A glutamate on a β-strand of the target puts a negative charge in the middle of a site otherwise rich in threonine, valine and leucine. The target is a BON domain-containing protein from the Terrabacteria group, possibly a single domain of it, and the binder is a nanobody. All structures and binding effects here come from computation, not measurement, and may be mistaken.

Target sequence: MDALQPVVYEIRIQGHLENHRADWFGDMTITRLPDGSTVLTGTVVDQAALHGLLSRIRDIGALLISVQRLDSPPSLKQAT

Starting nanobody: QVQLVESGGGVVQPGRSLRLSCAASGSILEIYLMGWYRQAPGKQRELVASIHLKYDAINYADSVKGRFTISRDNSKNTMYLQMNSLKPEDTAVYYCYALIWILDPDGRRVGRSYWGQGTQVTVSS

Here is the predicted structure of the unmutated complex.
């Protein structure tokens, strides 16, 4: 049991997700962007769950653009 | 502690309008994404509309596109869903959802998801 705090991730992929594939990604909120990419955003309970999401992206043949944890906000100022 | 509070639900006749509000309060550093989900009896929860603040992107479910408009007021941390031309199939509990940057108990900046308690919308003759 990986009982650490769930962490919100942002996963960006190239292209659109088909509606029937949304349930493959659990509780991720899917946002389609004007440039044709898709962002999946939501909580990921542990590293095993993260790798499961990444494997599903690979299985549908989507091009992974980025994976980011939301534990450092883009606000205020960045460390120099 | 962050809270999301929905308001504006009710019972209306088909073809009428409602405006839902969702106010976010508490120790909020920055809102990352806000949206509306709905769940009808016996059905799975579905995304209705969302605003992704990082990408300035608004998304709608196909079933509501052209009838519903999501918007927000930055000065009040409040999001709205204007629902026009309501149909019986729009009957559901509507939930506010947000991903919000906060400070955790250790003082770290973290993103967290939050849900409101839901507000009932009933469209019937």
């Amino acid at each position: 049991m990986d009982a650490l705090q769930p962490v919100v991730y942002e996963i960006r992929i190239q292209g659109h997700l088909e509606n029937h594939r949304a349930d493959w990604f659990g509780d991720m909120t899917i946002t389609r962007l004007p440039d044709g990419s898709t962002v999946l955003t939501g909580t990921v309970v542990d590293q095993a769950a993260l790798h499961g999401l990444l494997s599903r992206i690979r299985d549908i043949g989507a091009l992974l653009i980025s994976v980011q944890r939301l534990d450092s906000p883009p606000s205020l100022k960045q460390a120099t | 502690q962050v809270q999301l509070v929905e308001s504006g639900g009710g019972v209306v006749q088909p073809g009428r309008s409602l405006r839902l509000s969702c106010a976010a309060s508490g120790s909020i550093l920055e809102i990352y994404l806000m949206g509306w989900y709905r769940q009808a009896p016996g059905k799975q929860r579905e995304l209705v509309a969302s605003i992704h603040l990082k990408y300035d992107a608004i998304n709608y479910a196909d079933s509501v596109k052209g009838r519903f408009t999501i918007s927000r007021d930055n000065s009040k941390n409040t999001m709205y869903l204007q629902m026009n031309s309501l149909k019986p199939e729009d009957t559901a509990v509507y939930y506010c959802y947000a991903l919000i940057w906060i400070l955790d108990p250790d003082g770290r900046r973290v993103g967290r998801s939050y849900w409101g308690q839901g507000t009932q919308v009933t469209v019937s003759s």

Numbering runs sequentially along each chain and follows no antibody scheme. In the starting model, the nanobody's Tyr32 (CDR1), Lys54 and Tyr55 (both CDR2) surround that glutamate, Glu10. CDR2 also lies along the target's Thr31 and Arg32, while CDR3 reaches its Val8, Thr41, Leu70 and Asp71. Each round changes one nanobody residue in the working design, the best design so far.

Round 1 changes Asn59 to Leu in CDR2. The asparagine rests against the target's Thr31 and Arg32 and hydrogen-bonds to the backbone of Arg32. Predicted binding is greatly reduced. The modelled complex is too uncertain to say where the leucine sits. Leucine is close to asparagine in size but has no polar group, so it probably leaves the edge of the target's strand without a hydrogen-bonding partner.

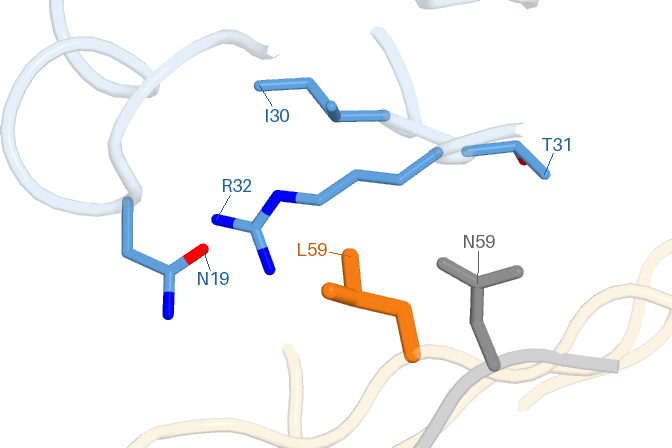
Asn59 to Leu beside the target's Thr31 and Arg32, with the old side chain in gray, the new one in orange and target residues in blue. Dashes in these pictures mark polar contacts in a single prediction; only those that persist from model to model count as bonds in the text.

Round 2 changes Trp101 to Tyr in CDR3, where the indole lies against the target's Leu70 and Asp71. Predicted binding is improved, and Tyr101 enters the working design. The tyrosine keeps only the Leu70 contact, but other nanobody residues engage: Val110 meets the target's Asp71, Ser113 hydrogen-bonds to its Thr43, and framework Leu47 touches its Thr29. The smaller ring may let the loop settle closer while still covering the leucine.

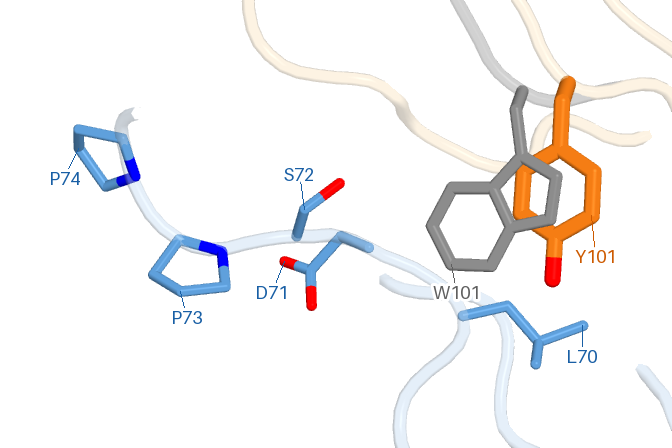
Trp101 to Tyr, with the target's loop from Leu70 to Pro74.

Round 3 changes Asn59 to Gln, at the CDR2 position that contacts the target's Thr31 and Arg32 and bonds to the Arg32 backbone. The result is reduced predicted binding. Glutamine makes the same contacts, hydrogen bond included, so these do not explain the loss. Its extra methylene may make the same geometry harder to hold.

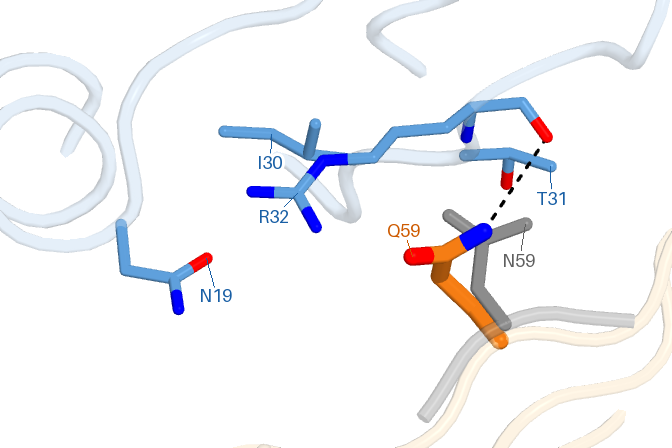
Asn59 to Gln, near the target's Ile30, Thr31 and Arg32.

Round 4 changes Tyr101 to Val, replacing the CDR3 ring that leans on the target's Leu70. Predicted binding is sharply reduced. Valine finds no lasting contact with the target. The backbone hydrogen bond from the nanobody's Gly111 to Leu70 also goes, as does the bond from Ser113 to the target's Thr43, although His52 gains one to the target's Thr41. Valine is probably too short to reach Leu70 as both aromatic residues do, leaving the rest of CDR3 less well supported.

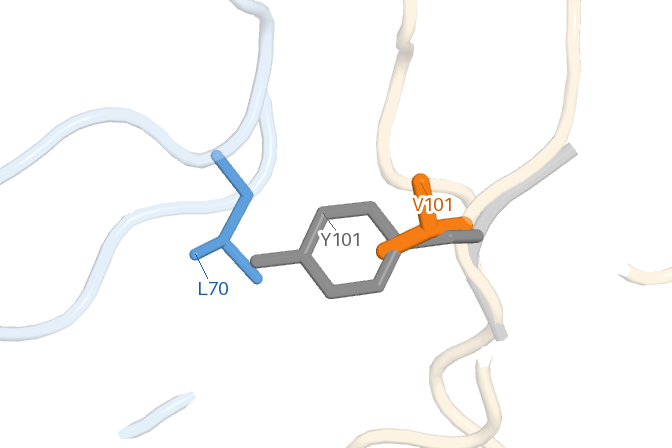
Tyr101 to Val, with the target's Leu70.

Round 5 changes Arg109 to Gly. This CDR3 residue forms a backbone-to-backbone hydrogen bond with the target's Ser72. With glycine, predicted binding is reduced. The new residue only grazes the target from Asp71 to Pro73. The nanobody's Val110, Gly111 and Ser113 lose their holds on the target's Asp71, Leu70 and Thr43, while His52 picks up a bond to its Thr41. Glycine has the same backbone bonding groups, so the arginine side chain may matter by keeping the loop in a shape that can use them.

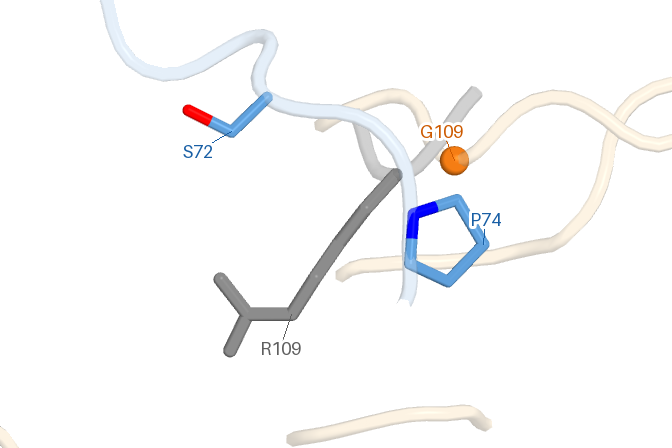
Arg109 to Gly, near the target's Ser72 and Pro74.

Round 6 changes Asn59 to Ser, shortening the side chain that both touches the target's Thr31 and Arg32 and bonds to the Arg32 backbone. Predicted binding is reduced. Serine keeps the hydrogen bond but gives up the packing. Both polar replacements cost less than leucine does, which suggests that polarity is the main requirement here and that asparagine also has the most suitable length.

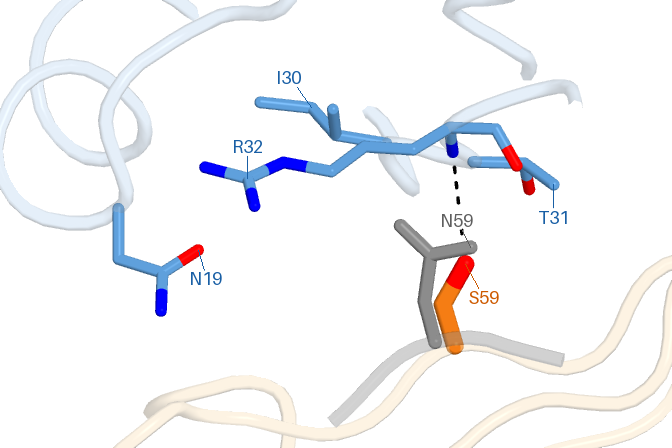
Asn59 to Ser, alongside the target's Thr31 and Arg32.

Round 7 changes Arg108 to Ser in CDR3. In the working design, this arginine lies across the target's Pro73 and Pro74. Predicted binding comes out much reduced. Serine touches Pro74 alone. The long aliphatic stem of arginine can cover proline rings in a way that a short hydroxyl side chain cannot, which may account for part of the loss.

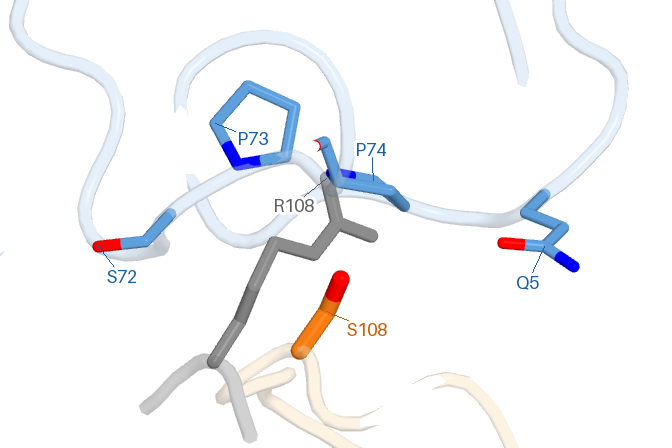
Arg108 to Ser, with the target's Ser72, Pro73 and Pro74.

Round 8 changes Arg109 to Phe, at the CDR3 position whose backbone pairs with the target's Ser72. The change reduces predicted binding. The ring settles against the target's Pro73 and Leu76, and the nanobody's Tyr101 also reaches Pro73. However, the Ser72 bond is gone, along with Val110's contact with the target's Asp71 and Ser113's bond to its Thr43. The new hydrophobic contacts seem to come at the price of a shifted loop.

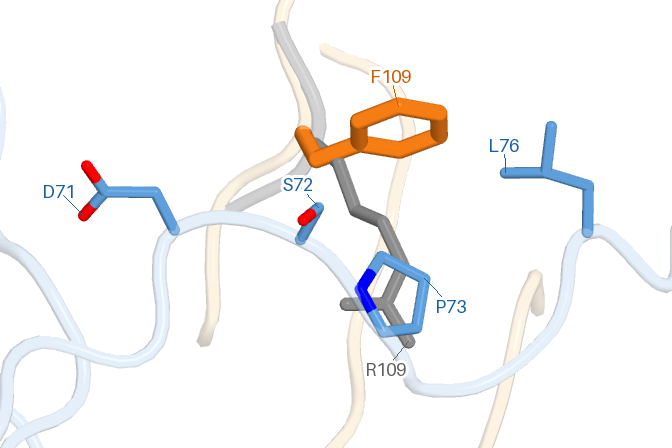
Arg109 to Phe, with the old binder laid onto the new pose, near the target's Ser72, Pro73 and Leu76.

Round 9 changes Arg108 to Val, putting a branched nonpolar side chain in place of the one that spans the target's Pro73 and Pro74. Predicted binding is reduced. Valine leaves both prolines and only brushes the target's Ser72. Like serine, it appears to lack the reach of arginine, though the contacts do not explain why it costs less than serine.

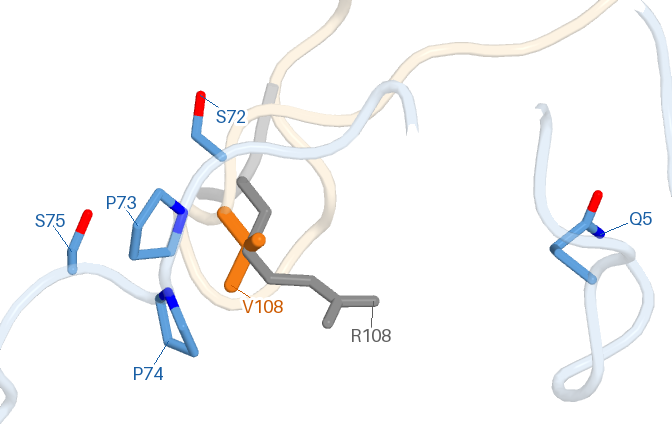
Arg108 to Val, with the target's loop from Ser72 to Ser75.

Round 10 changes Lys54 to Arg in CDR2, where the lysine forms a salt bridge with the target's Glu10. Although the charge is unchanged, predicted binding is greatly reduced. The arginine makes no bridge to Glu10 and has just a glancing contact with the target's Pro74. With the nanobody's Tyr32 and Tyr55 also gathered at the glutamate, there may be room for a compact amine but not a broad guanidinium group.

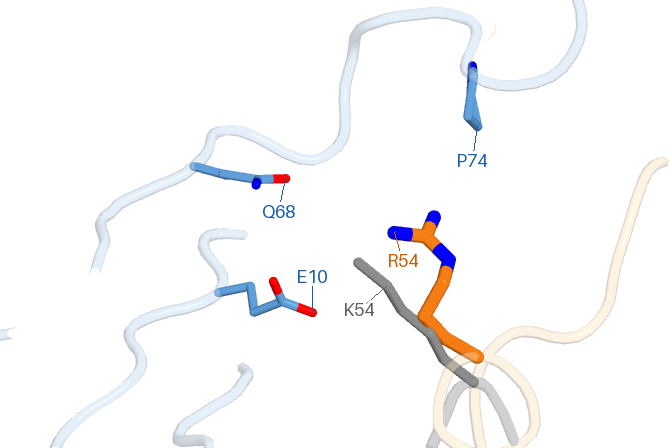
Lys54 to Arg, with the target's Glu10, Gln68 and Pro74.

Round 11 changes Gly111 to Leu in CDR3. The glycine pairs its backbone with that of the target's Leu70. Here predicted binding is reduced. The leucine contacts the target's Val8 and Leu70, and its backbone bonds to Asp71 instead. The nanobody's Leu99 and Tyr101 lose their own contacts with Val8 and Leu70, and Leu47 leaves the target's Thr29. Tyr32 gains a bond to the target's Thr41 and Lys54 adds contact with Glu10, but the new side chain appears mainly to displace neighbours that already cover this patch.

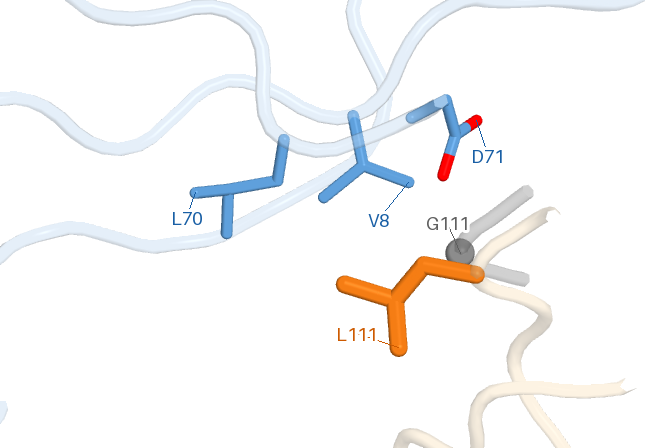
Gly111 to Leu, among the target's Val8, Leu70 and Asp71.

Round 12 changes Arg109 to Asn, a small polar residue at the point of backbone pairing with the target's Ser72. Predicted binding is reduced. Asparagine only skims the target's Asp71 and Ser72, and the nanobody's Ser113 loses its bond to Thr43. Glycine, phenylalanine and asparagine all forfeit both the Ser72 and Thr43 bonds, which supports the idea that arginine helps position this part of CDR3.

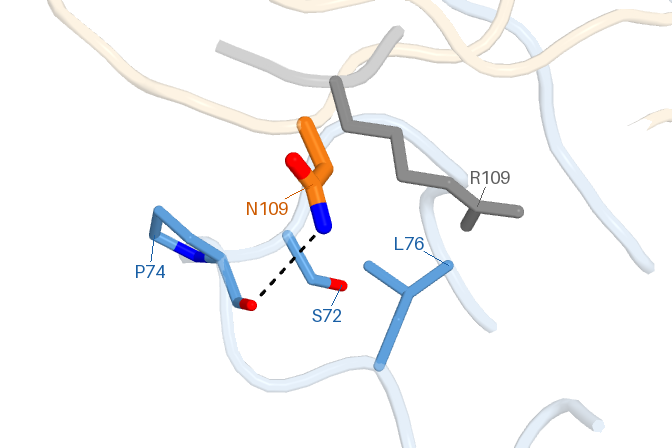
Arg109 to Asn, near the target's Ser72, Pro74 and Leu76.

Round 13 changes Leu99 to Ile in CDR3, where the leucine sits against the target's Val8 and Thr41. This improves predicted binding, and Ile99 joins Tyr101 in the working design. Isoleucine touches the same residues, so the contacts alone do not explain the gain. Its β-branched side chain may fit the surface more snugly, or favor an extended backbone at the base of the loop.

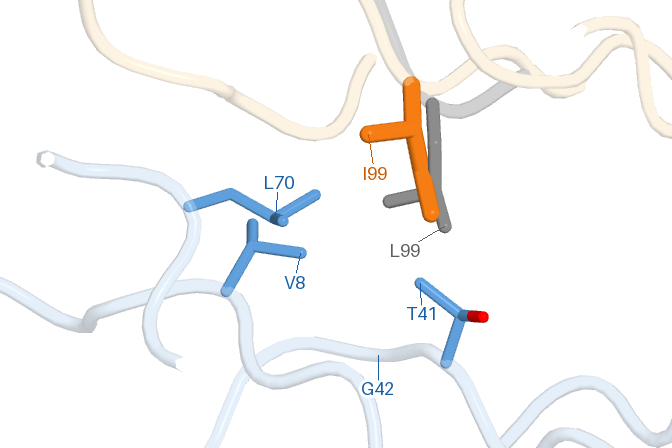
Leu99 to Ile, with the target's Val8, Thr41, Gly42 and Leu70.

Round 14 changes Gly111 to Val, adding a compact side chain where the nanobody's backbone bonds to the target's Leu70. Predicted binding is reduced. Valine touches the target's Val8, Leu70 and Asp71, but the backbone bond disappears and the nanobody's Tyr101 comes off Leu70. As with leucine, a side chain here probably obstructs the close approach that glycine allows.

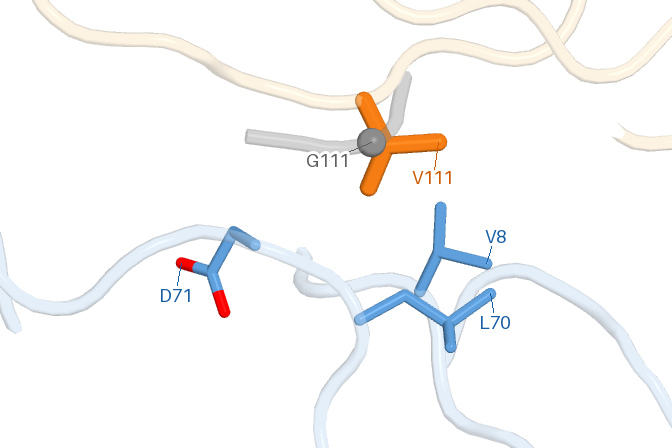
Gly111 to Val, beside the target's Val8, Leu70 and Asp71.

Round 15 changes His52 to Val in CDR2, where the imidazole rests on the target's Thr31. The outcome is a large reduction in predicted binding. Valine still touches Thr31, so the contacts offer no clear reason. A flat, polar ring may suit this threonine-rich surface better, or help hold CDR2 in shape.

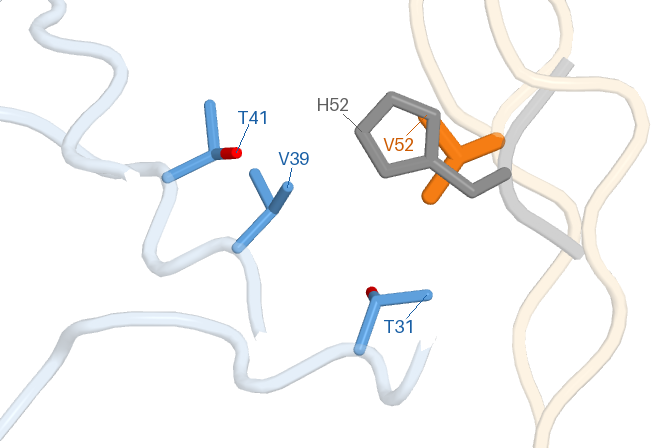
His52 to Val, with the target's Thr31, Val39 and Thr41.

Round 16 changes Arg112 to Gln. This CDR3 arginine makes only light contact with the target's Gln5, Pro6 and Val8. Predicted binding is essentially unchanged, and the working design keeps the arginine. Glutamine retains a faint contact with Val8. The position seems peripheral, with little depending on its charge.

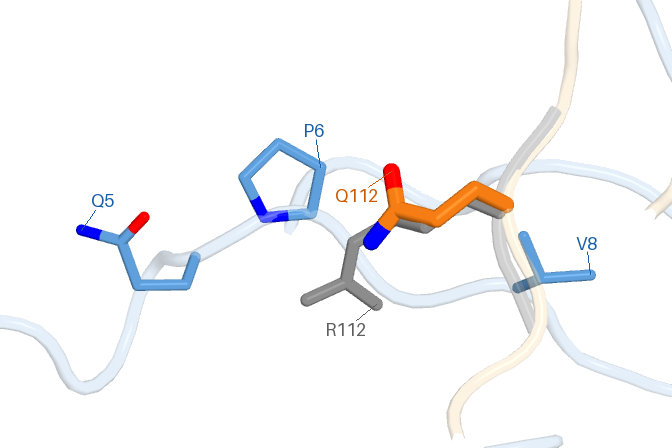
Arg112 to Gln, near the target's Gln5, Pro6 and Val8.

Round 17 changes Gly111 to Leu, this time with Ile99 present. The glycine still shares its backbone hydrogen bond with the target's Leu70. Predicted binding is greatly reduced. Leucine again contacts the target's Val8 and Leu70 and bonds through its backbone to Asp71, while the nanobody's Tyr101 and Val110 lose Leu70 and Asp71, respectively. Elsewhere, Tyr32 and His52 gain contacts with the target's Glu10, and the nanobody's Leu33 meets Thr41. Every replacement of this glycine pulls Tyr101 off Leu70, which points to crowding as the common cause.

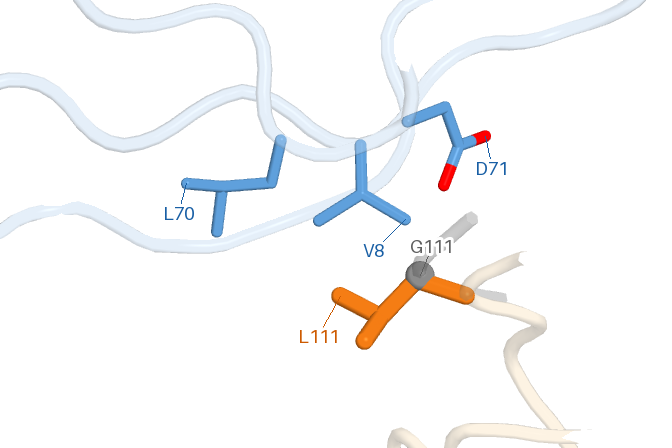
Gly111 to Leu in the Ile99 background, with the target's Val8, Leu70 and Asp71.

The best design overall carries Trp101 to Tyr and Leu99 to Ile. Its predicted binding is much improved over the start, and its modelled interface is of moderate confidence.

Final nanobody: QVQLVESGGGVVQPGRSLRLSCAASGSILEIYLMGWYRQAPGKQRELVASIHLKYDAINYADSVKGRFTISRDNSKNTMYLQMNSLKPEDTAVYYCYAIIYILDPDGRRVGRSYWGQGTQVTVSS

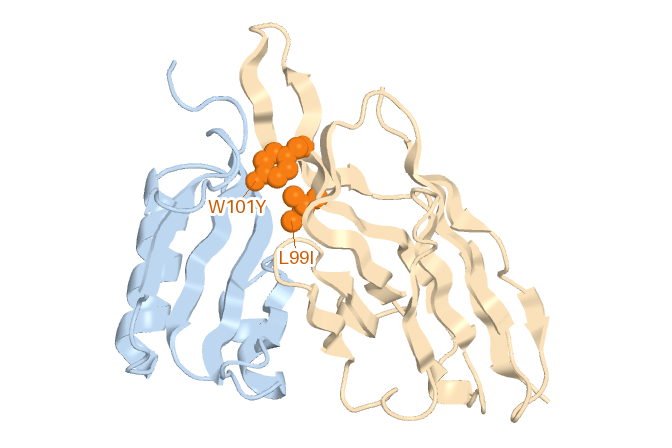
The whole final complex, with the target in pale blue, the nanobody in pale orange and the side chains that differ from the start as orange spheres.

Against this target, the predictions favor a lysine at nanobody position 54 to pair with Glu10, flanked by hydrogen-bonding tyrosines at 32 and 55. Along the target's Thr31 and Arg32, they favor histidine at 52 and asparagine at 59, whose short amide offers both packing and a bond to the target's backbone. The nanobody's Leu33, Tyr37 and Leu47 meet the target's Thr29, and its Asp62 bonds to Asn19, though these positions remain untested.

In CDR3, the predictions favor isoleucine at 99 against the target's Val8 and Thr41, tyrosine at 101 against Leu70, and glycine at 111 so that the backbones can pair. Arginine is preferred at 108, for its apparent reach to the target's prolines, and at 109, where it seems to support the loop, while 112 tolerates glutamine. The changes they disfavor are small aliphatic residues in place of the rings at 52 and 101, leucine at 59, arginine at 54, and added bulk at 111, where new contacts displace existing ones.